Designing a minibinder against a sigma-54 factor interaction domain

Our target was a sigma-54 factor interaction domain-containing protein from an unclassified Paraclostridium, or possibly just one domain of it.

Here is the target sequence: MKSILEIAKNVAKTNVNVLLLGESGCGKTTLAKHIHLNSKRAGKPFITINCSTISPNLLESELFGYEGGAFTGANSKGKIGLVELANEGTLFLDEIGDIPKELQSKFLQLIQDKTFTSVGGVKTKKVDIRFISATNVDLINSVNQKNLERIYIIE

And here is the 75-residue starting minibinder: SADEEAKRYIEAVKKAKAEFEKFKKEHADDPGLIFHFWLSQEVELGEIFVRLVNSGADIVSVLDEADAQPAIYVQ

The two are predicted to dock like this:
């Protein structure tokens, strides 16, 4: 059996996205950084965000940025989000199981199509990002994940 | 054998991608359901990926062929 660091080093050589499964505090962020540093993107940005520690509205604006005047109090020039800042690099998305319902379709679009729209914007933007996502292995058994239970029942 | 596990993983990824595209079309008005279906598929593929790794296969070449998101269990 290969060590987890050896597996990560080999996976880092590919261009594919990565899903890390493990309990909180087990070193997922450290492993994600290790993957980035052993990849072709090692000299490019490594951007992290924890999807569970920020309110849904702030998470959306932090990830995707916003156009000037998108909401009351918005900067008149708008703001570049973490997704755009991670372009050509790696974006580490911690606790993806905690992404609010309102953002799940935007997250999926981003991961699958490498595209997004800023808050208040209409223009589809494209990025070149390697995504490393993390969640705990008990996601399927979570008491609060009603939609996951429906998926298993339907199947 | 390593070859058998590689074939199993690649076929599982192909099947999952096809099922996801069908599910996405069938449930287009429920993006939360689509998101959780996608995530459940990725977890299941991760279990098959563990078998692939334990078989001693060349995971770099297999991942490139499958164009898949491997799930790595962190202990």
């Amino acid at each position: 059996m290969k060590s987890i660091l050896e597996i990560a080093k080999n996976v880092a050589k590919t261009n594919v996205n990565v899903l890390l499964l493990g309990e909180s505090g087990c070193g997922k962020t450290t492993l994600a950084k290790h993957i980035h540093l052993n990849s072709k993107r090692a000299g490019k940005p490594f951007i992290t965000i924890n999807c569970s520690t920020i309110s849904p509205n702030l998470l959306e604006s932090e990830l995707f940025g916003y156009e000037g005047g998108a909401f009351t109090g918005a900067n008149s020039k708008g703001k570049i989000g973490l997704v755009e800042l991670a372009n050509e690099g790696t974006l580490f998305l911690d606790e993806i199981g905690d992404i609010p319902k309102e953002l799940q379709s935007k997250f999926l679009q981003l991961i699958q199509d490498k595209t997004f729209t800023s808050v208040g914007g209409v223009k589809t933007k494209k990025v070149d990002i390697r995504f490393i996502s993390a969640t705990n292995v008990d996601l399927i058994n979570s008491v609060n994940q009603k939609n996951l239970e429906r998926i298993y029942i339907i199947e | 054998s390593a070859d058998e596990e590689a074939k199993r993983y690649i076929e599982a990824v192909k099947k999952a991608k096809a099922e996801f595209e069908k599910f996405k079309k069938e449930h287009a008005d429920d993006p939360g359901l689509i998101f959780h279906f996608w995530l459940s598929q990725e977890v299941e593929l991760g279990e098959i990926f563990v078998r692939l790794v334990n078989s001693g296969a060349d995971i770099v070449s297999v991942l490139d062929e499958a164009d898949a998101q491997p799930a790595i269990y962190v202990q």

The site centred on a target strand, V18 to L21, which paired with a short strand at the binder's end. The binder's second helix lay against target helices around F107 and I140, while its third met the target's N10 and T14.

Every structure and binding outcome here came from computation, with nothing measured experimentally. A script made each variant by swapping residues in the best binder so far, which I'll call the template.

1. Let's begin with D64T, in the binder's third helix, where the aspartate had only grazed the target's T14. The prediction marked this swap as affinity-enhancing, and the variant became the template. Threonine also just grazed T14, while contacts shifted elsewhere, with binder V60 reaching target K13 and binder L33 reaching target L148. Removing a negative charge may have helped, but the local contacts didn't explain the gain.

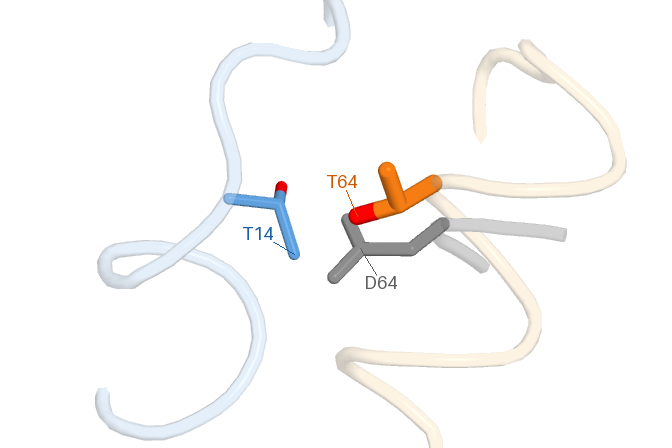
D64T beside target T14, with the old side chain in gray, the new one in orange and the target in blue. In every panel, a dashed line is a polar contact in that particular model; a bond that most other predictions lack is treated as absent in the text.

2. Next door came L63P, replacing a binder leucine that rested against the target's T14 and V16. All told, this variant was predicted to bind far more weakly, and the template stayed. No reliable bound arrangement emerged. Proline lacks the backbone amide hydrogen that a helix uses, so it probably disturbed the third helix while also removing a hydrophobic contact.

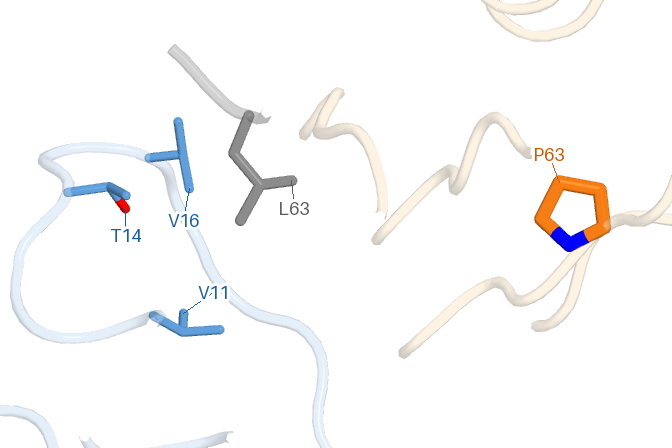
L63P, laid onto the earlier design's pose, with target V11, T14 and V16.

3. F20E changed a phenylalanine in the binder's first helix that touched the target's L108 and Q112. Predicted binding with F20E held about level, and the swap wasn't kept. Glutamate gave up L108 but hydrogen-bonded to Q112, as did binder K24. New polar contacts may have roughly repaid the lost hydrophobic one.

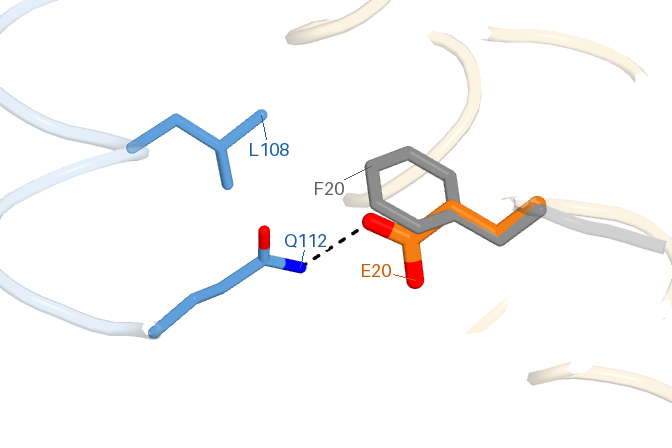
F20E with target L108 and Q112.

4. F49E took us to the binder's second helix, where the ring lightly brushed the target's I7 and V11. Carrying F49E, the modelled complex appeared far less stable than the template, which stayed. The variant couldn't be placed on the target with confidence. I suspect that a charge was poorly tolerated among these hydrophobic side chains, or that the ring supported the binder's own fold.

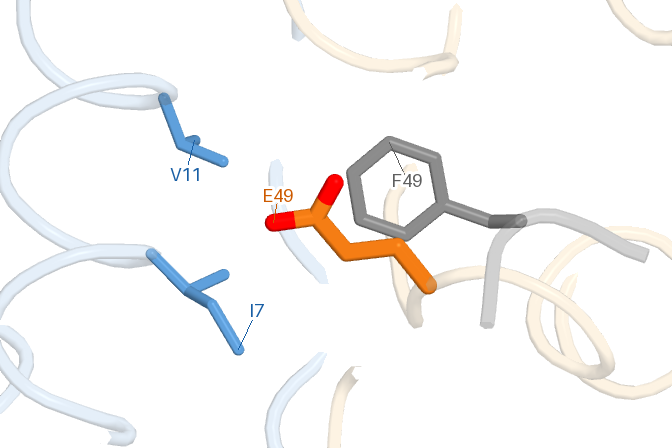
F49E with target I7 and V11.

5. In the binder's strand, Y73R replaced a tyrosine that lay against the target's L21. I'd call Y73R a predicted winner for binding, and it joined the template. Arginine leaned on target V137 instead, while binder L33 and L63 lost touch with target L148 and T14, respectively. No salt bridge appeared, and the contacts offered no clear reason for the improvement.

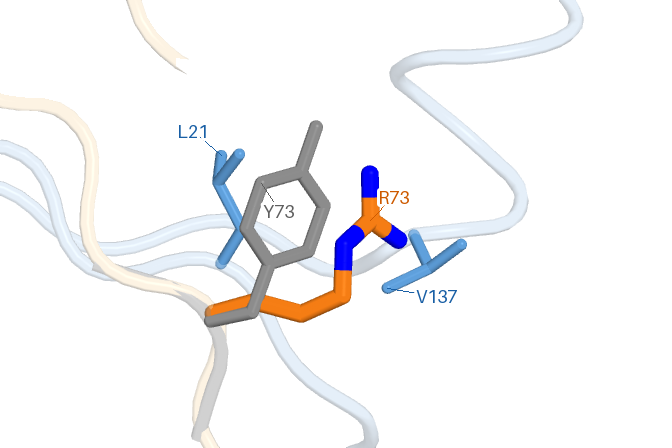
Y73R with target L21 and V137.

6. Back in the binder's second helix, H36E replaced a histidine touching the target's V143. The computed verdict was affinity-enhancing, so the swap was carried forward. Glutamate kept V143, reached target N147 and formed a salt bridge with target R150. Pairing an acid with that arginine plausibly explained the gain, although binder E42 also settled against target L19.

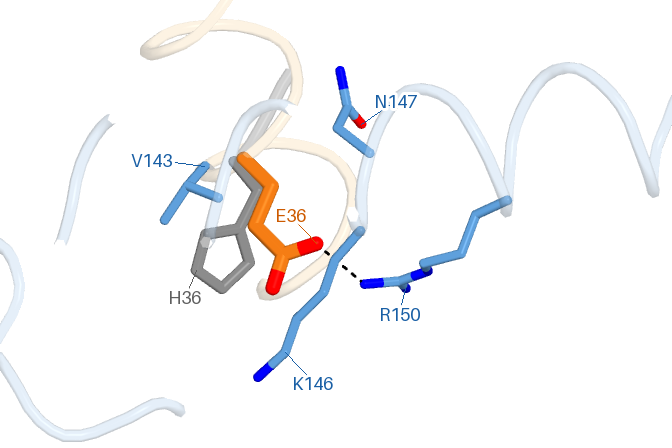
H36E with target V143, K146, N147 and R150.

7. F35I changed the neighbouring binder residue, whose ring nestled among the target's I96, Q104, F107 and L108. All told, the variant was expected to bind far more weakly, and it was dropped. Isoleucine retained only Q104, and binder W38 lost its hold on F107 and L108 too. The shorter, branched side chain was still hydrophobic, but apparently couldn't fill the space the ring had occupied.

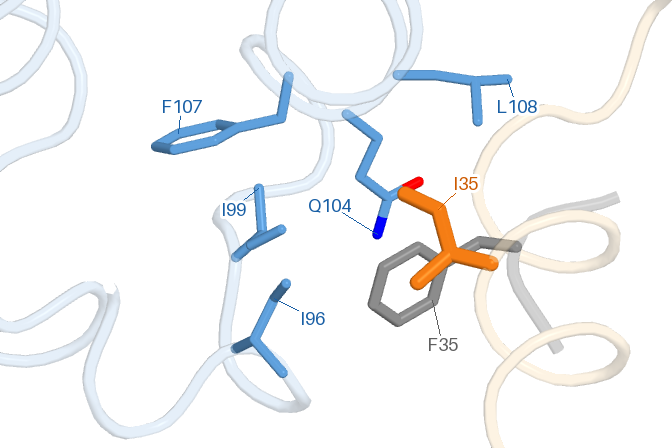
F35I with target I96, I99, Q104, F107 and L108.

8. F49Y added a hydroxyl to the binder ring that now rested on the target's I7. Predicted binding with F49Y worsened sharply, so phenylalanine stayed. Tyrosine made only glancing contact with target I7 and V11. Together with F49E, this suggested a position that tolerated polar groups poorly, even when the aromatic ring was preserved.

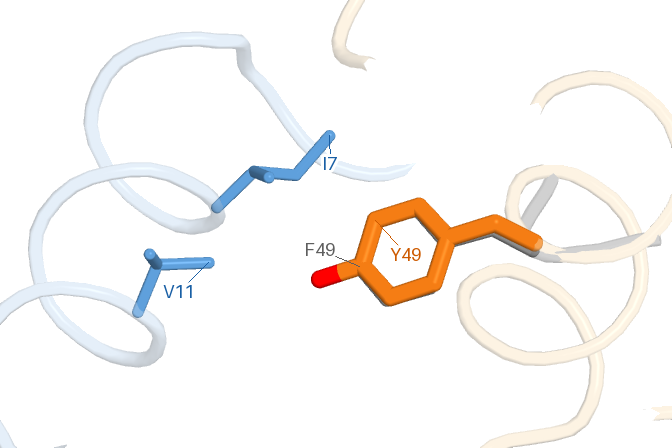
F49Y with target I7 and V11.

9. G32E put a side chain on a glycine early in the binder's second helix, just within reach of the target's K101 and Q104. Carrying G32E, the modelled complex appeared about as stable as the template, which was retained. Glutamate lay along K101 and formed a salt bridge with it. Perhaps the cost of shedding water and ordering flexible side chains cancelled the attraction.

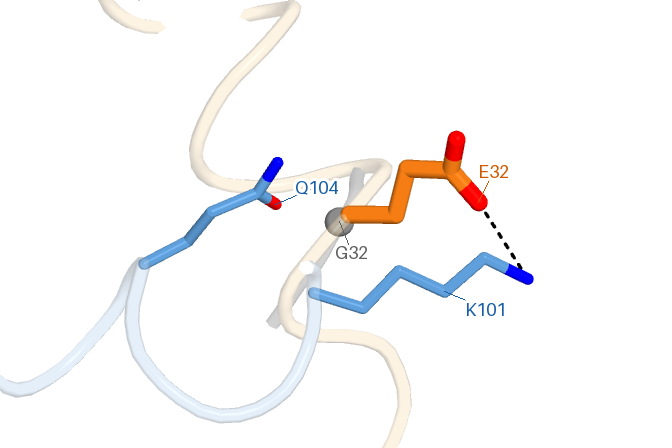
G32E with target K101 and Q104.

10. E42D shortened an acidic side chain in the binder's second helix that leaned on the target's L19. I'd call E42D a heavy loser for predicted binding, and it wasn't kept. Aspartate found no lasting contact, the binder shifted, and its F35 and E36 lost target contacts. Since the charge was unchanged, glutamate's extra reach or its greater comfort in a helix probably mattered.

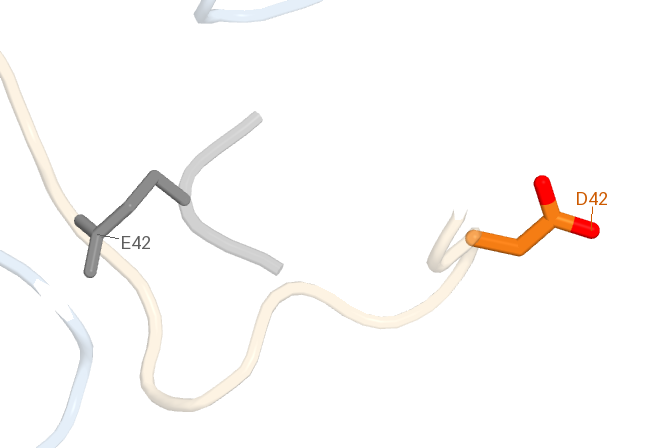
E42D, with the old binder laid onto the new pose and no target residue near enough to draw.

11. P70Q altered the binder's strand, where proline touched the target's V11 and V16 and shared a backbone hydrogen bond with its L19. The prediction labelled P70Q strongly affinity-reducing, leaving the template unchanged. Glutamine kept that bond and added backbone bonding to target N17, but lost the contacts with V11 and V16. Extra strand pairing apparently couldn't compensate for a polar side chain on this hydrophobic patch.

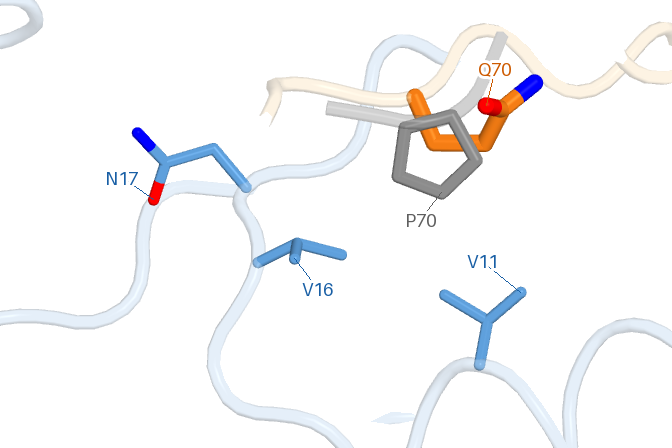
P70Q with target V11, V16 and N17.

12. L39P+Q69M changed two binder residues together. L39, in the second helix, had touched the target's I140 and V143, and Q69, in the loop before the strand, had touched its N17, V18 and L19. All told, the variant was predicted to bind far more weakly and was discarded. It yielded no trustworthy placement. A mid-helix proline was the likelier culprit, but neither swap was tested alone.

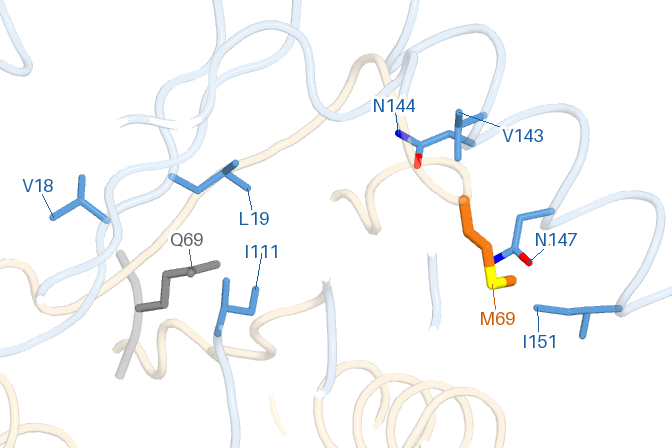
Q69M, with the variant laid onto the earlier design's pose, among target residues including V18, L19, I111 and V143.

13. A68V enlarged a binder loop residue that skimmed the target's V16 and N17. Computed binding with A68V worsened greatly, and alanine stayed. Valine skimmed only V16, and binder F49 lost its contact with target I7. Those small changes didn't account for so large a drop, though a branched side chain may have strained the turn into the strand.

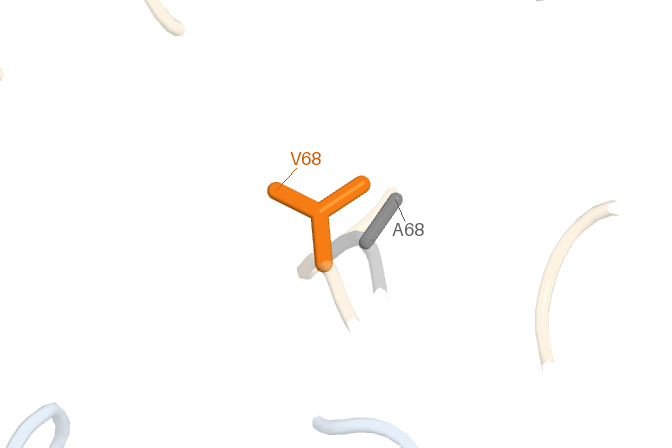
A68V, with no target residue near enough to draw.

14. F20Y+P70V revisited two binder positions. F20 by now only brushed the target's L108 and Q112, while P70 still sat against its V11 and V16. Carrying both swaps, the modelled complex appeared more stable than the template and replaced it. Tyrosine touched and hydrogen-bonded to Q112. Valine met target V16 and V18, with backbone bonds to N17 and L19. Unlike glutamine, it combined extended strand pairing with hydrophobic contact, which may have helped, but I couldn't credit either swap separately.

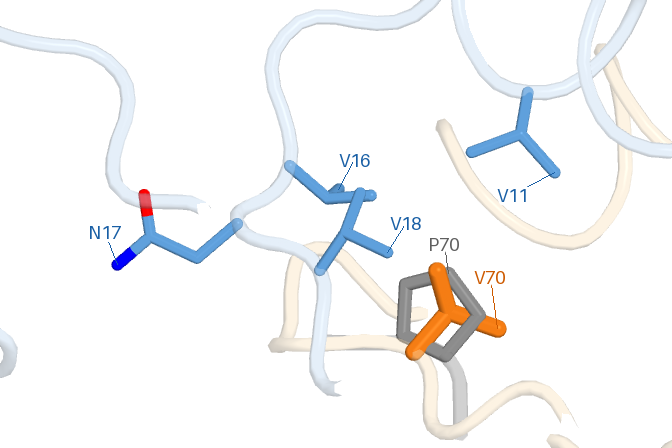
P70V with target V11, V16, N17 and V18.

15. L33I+W38V fell within the binder's second helix. L33 had touched the target's I151, and W38 had spread across its I96, F107, L108 and I111. I'd call this pair a predicted loser for binding, and the template stood. Isoleucine met target R150, valine scarcely reached L108, and binder F35 lost F107. Removing the broad tryptophan ring seemed the likelier cause, though the swaps weren't separated.

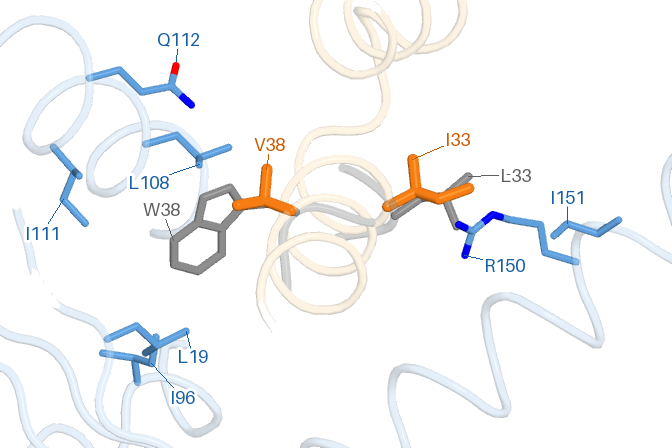
L33I+W38V with target residues including I96, L108, I111, R150 and I151.

16. S40D replaced a serine in the binder's second helix that touched the target's L148. The computed label was affinity-neutral, and serine stayed. Aspartate made no consistent contact with the target, which suggested that the serine's contact had contributed little and that the new charge could remain in water.

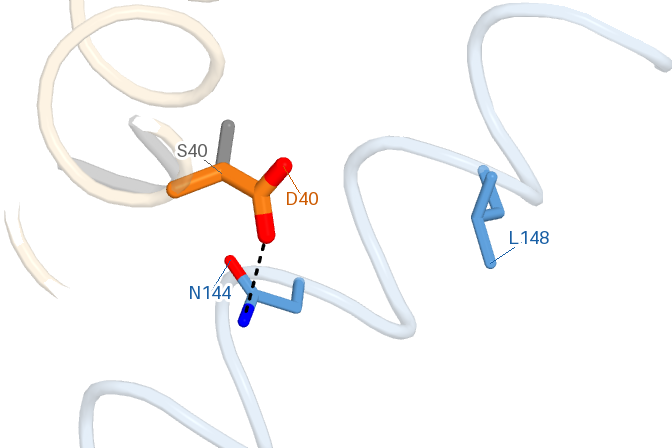
S40D with target N144 and L148.

17. T64Q returned to the binder's third helix, where threonine grazed the target's T14. All told, the variant was predicted to bind about as well as the template, which kept threonine. Glutamine lightly touched target K13 and T14. That fitted the idea that losing aspartate had mattered more here than gaining threonine in particular.

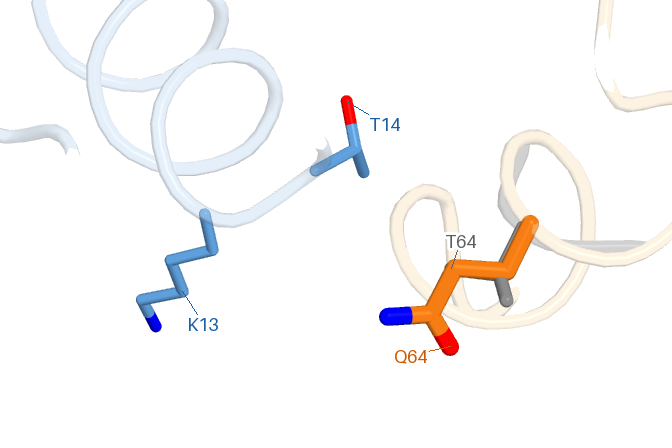
T64Q with target K13 and T14.

18. L39F put a ring in the binder's second helix, where leucine rested on the target's I140. Predicted binding with L39F held, and leucine was retained. Phenylalanine kept I140 and also reached target L19, L21, T135, L139 and V143. The contacts didn't explain why this wider reach earned nothing, although crowding might have offset the extra burial.

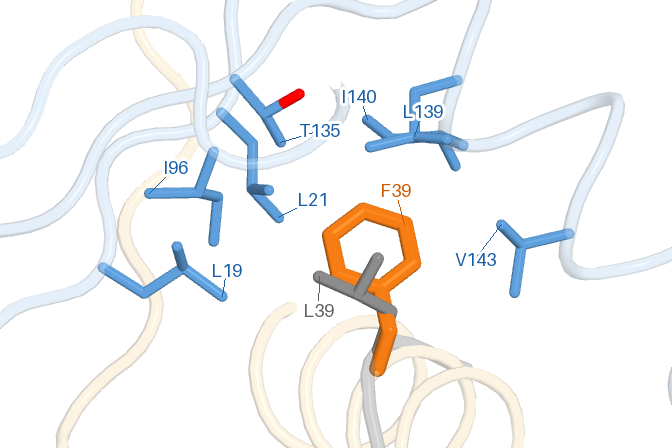
L39F with target L19, L21, I96, T135, L139, I140 and V143.

19. R73Y restored the original tyrosine to the binder's strand, where arginine now only brushed the target's I4 and L21. Carrying R73Y, the modelled complex appeared about as stable as the template, so arginine stayed. Tyrosine settled on L21 again, and binder F35 regained target I96. Arginine's earlier advantage may therefore have depended on the rest of the sequence at the time.

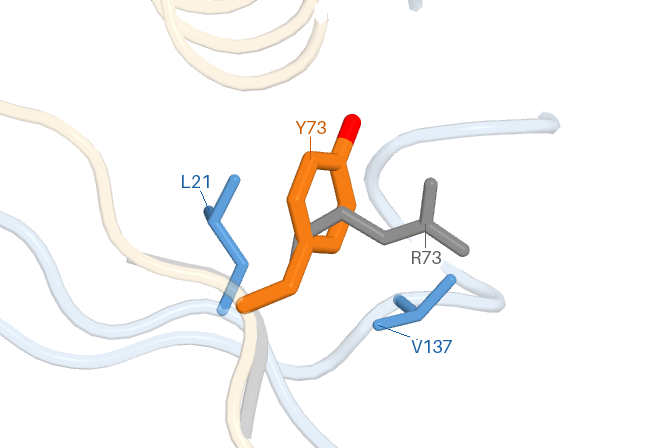
R73Y with target L21 and V137.

The best design overall was variant 14, which carried F20Y+H36E+D64T+P70V+Y73R. It was predicted to bind far better than the starting design, with a confidently modelled interface.

Here is its sequence: SADEEAKRYIEAVKKAKAEYEKFKKEHADDPGLIFEFWLSQEVELGEIFVRLVNSGADIVSVLTEADAQVAIRVQ

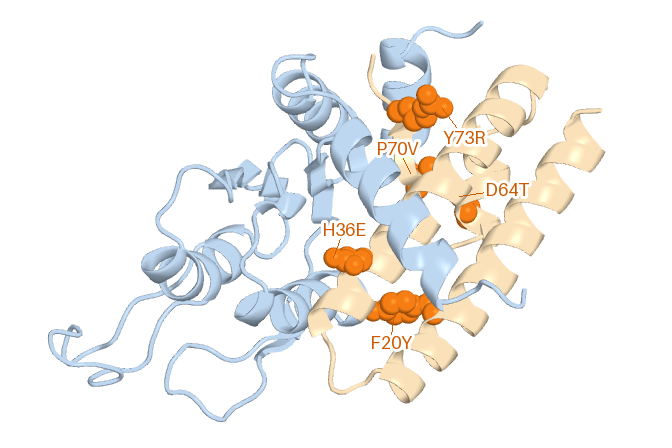
The whole final complex, with the target in pale blue, the binder in pale orange and the side chains that differ from the start as orange spheres.

So what did this target want from a binder? The predictions favored a strand that paired with the target's backbone at N17, L19 and L21, with hydrophobic binder residues V70, I72 and V74 covering the nearby surface. They also favored large aromatics at binder positions 35 and 38, against the target's F107 and L108, although the evidence for W38 came from a double swap. Binder position 49 did best with a nonpolar phenylalanine beside target I7.

Among polar residues, the predictions favored glutamate at binder position 36, near target N147 and R150, and glutamate over aspartate at 42, against target L19. Binder Y20 offered a hydrogen bond to target Q112, though its benefit was never separated from that of V70. An uncharged polar residue suited binder position 64, and there was some freedom at 32, 40 and 73, with either leucine or phenylalanine serving at 39.

The predictions argued against new prolines within the binder's helices, polar side chains at 49 or 70, smaller residues in place of the aromatic pair, and valine for the loop alanine at 68. They also cautioned against judging a swap by its added contacts, since a new salt bridge or a wider hydrophobic footprint could leave expected binding unchanged.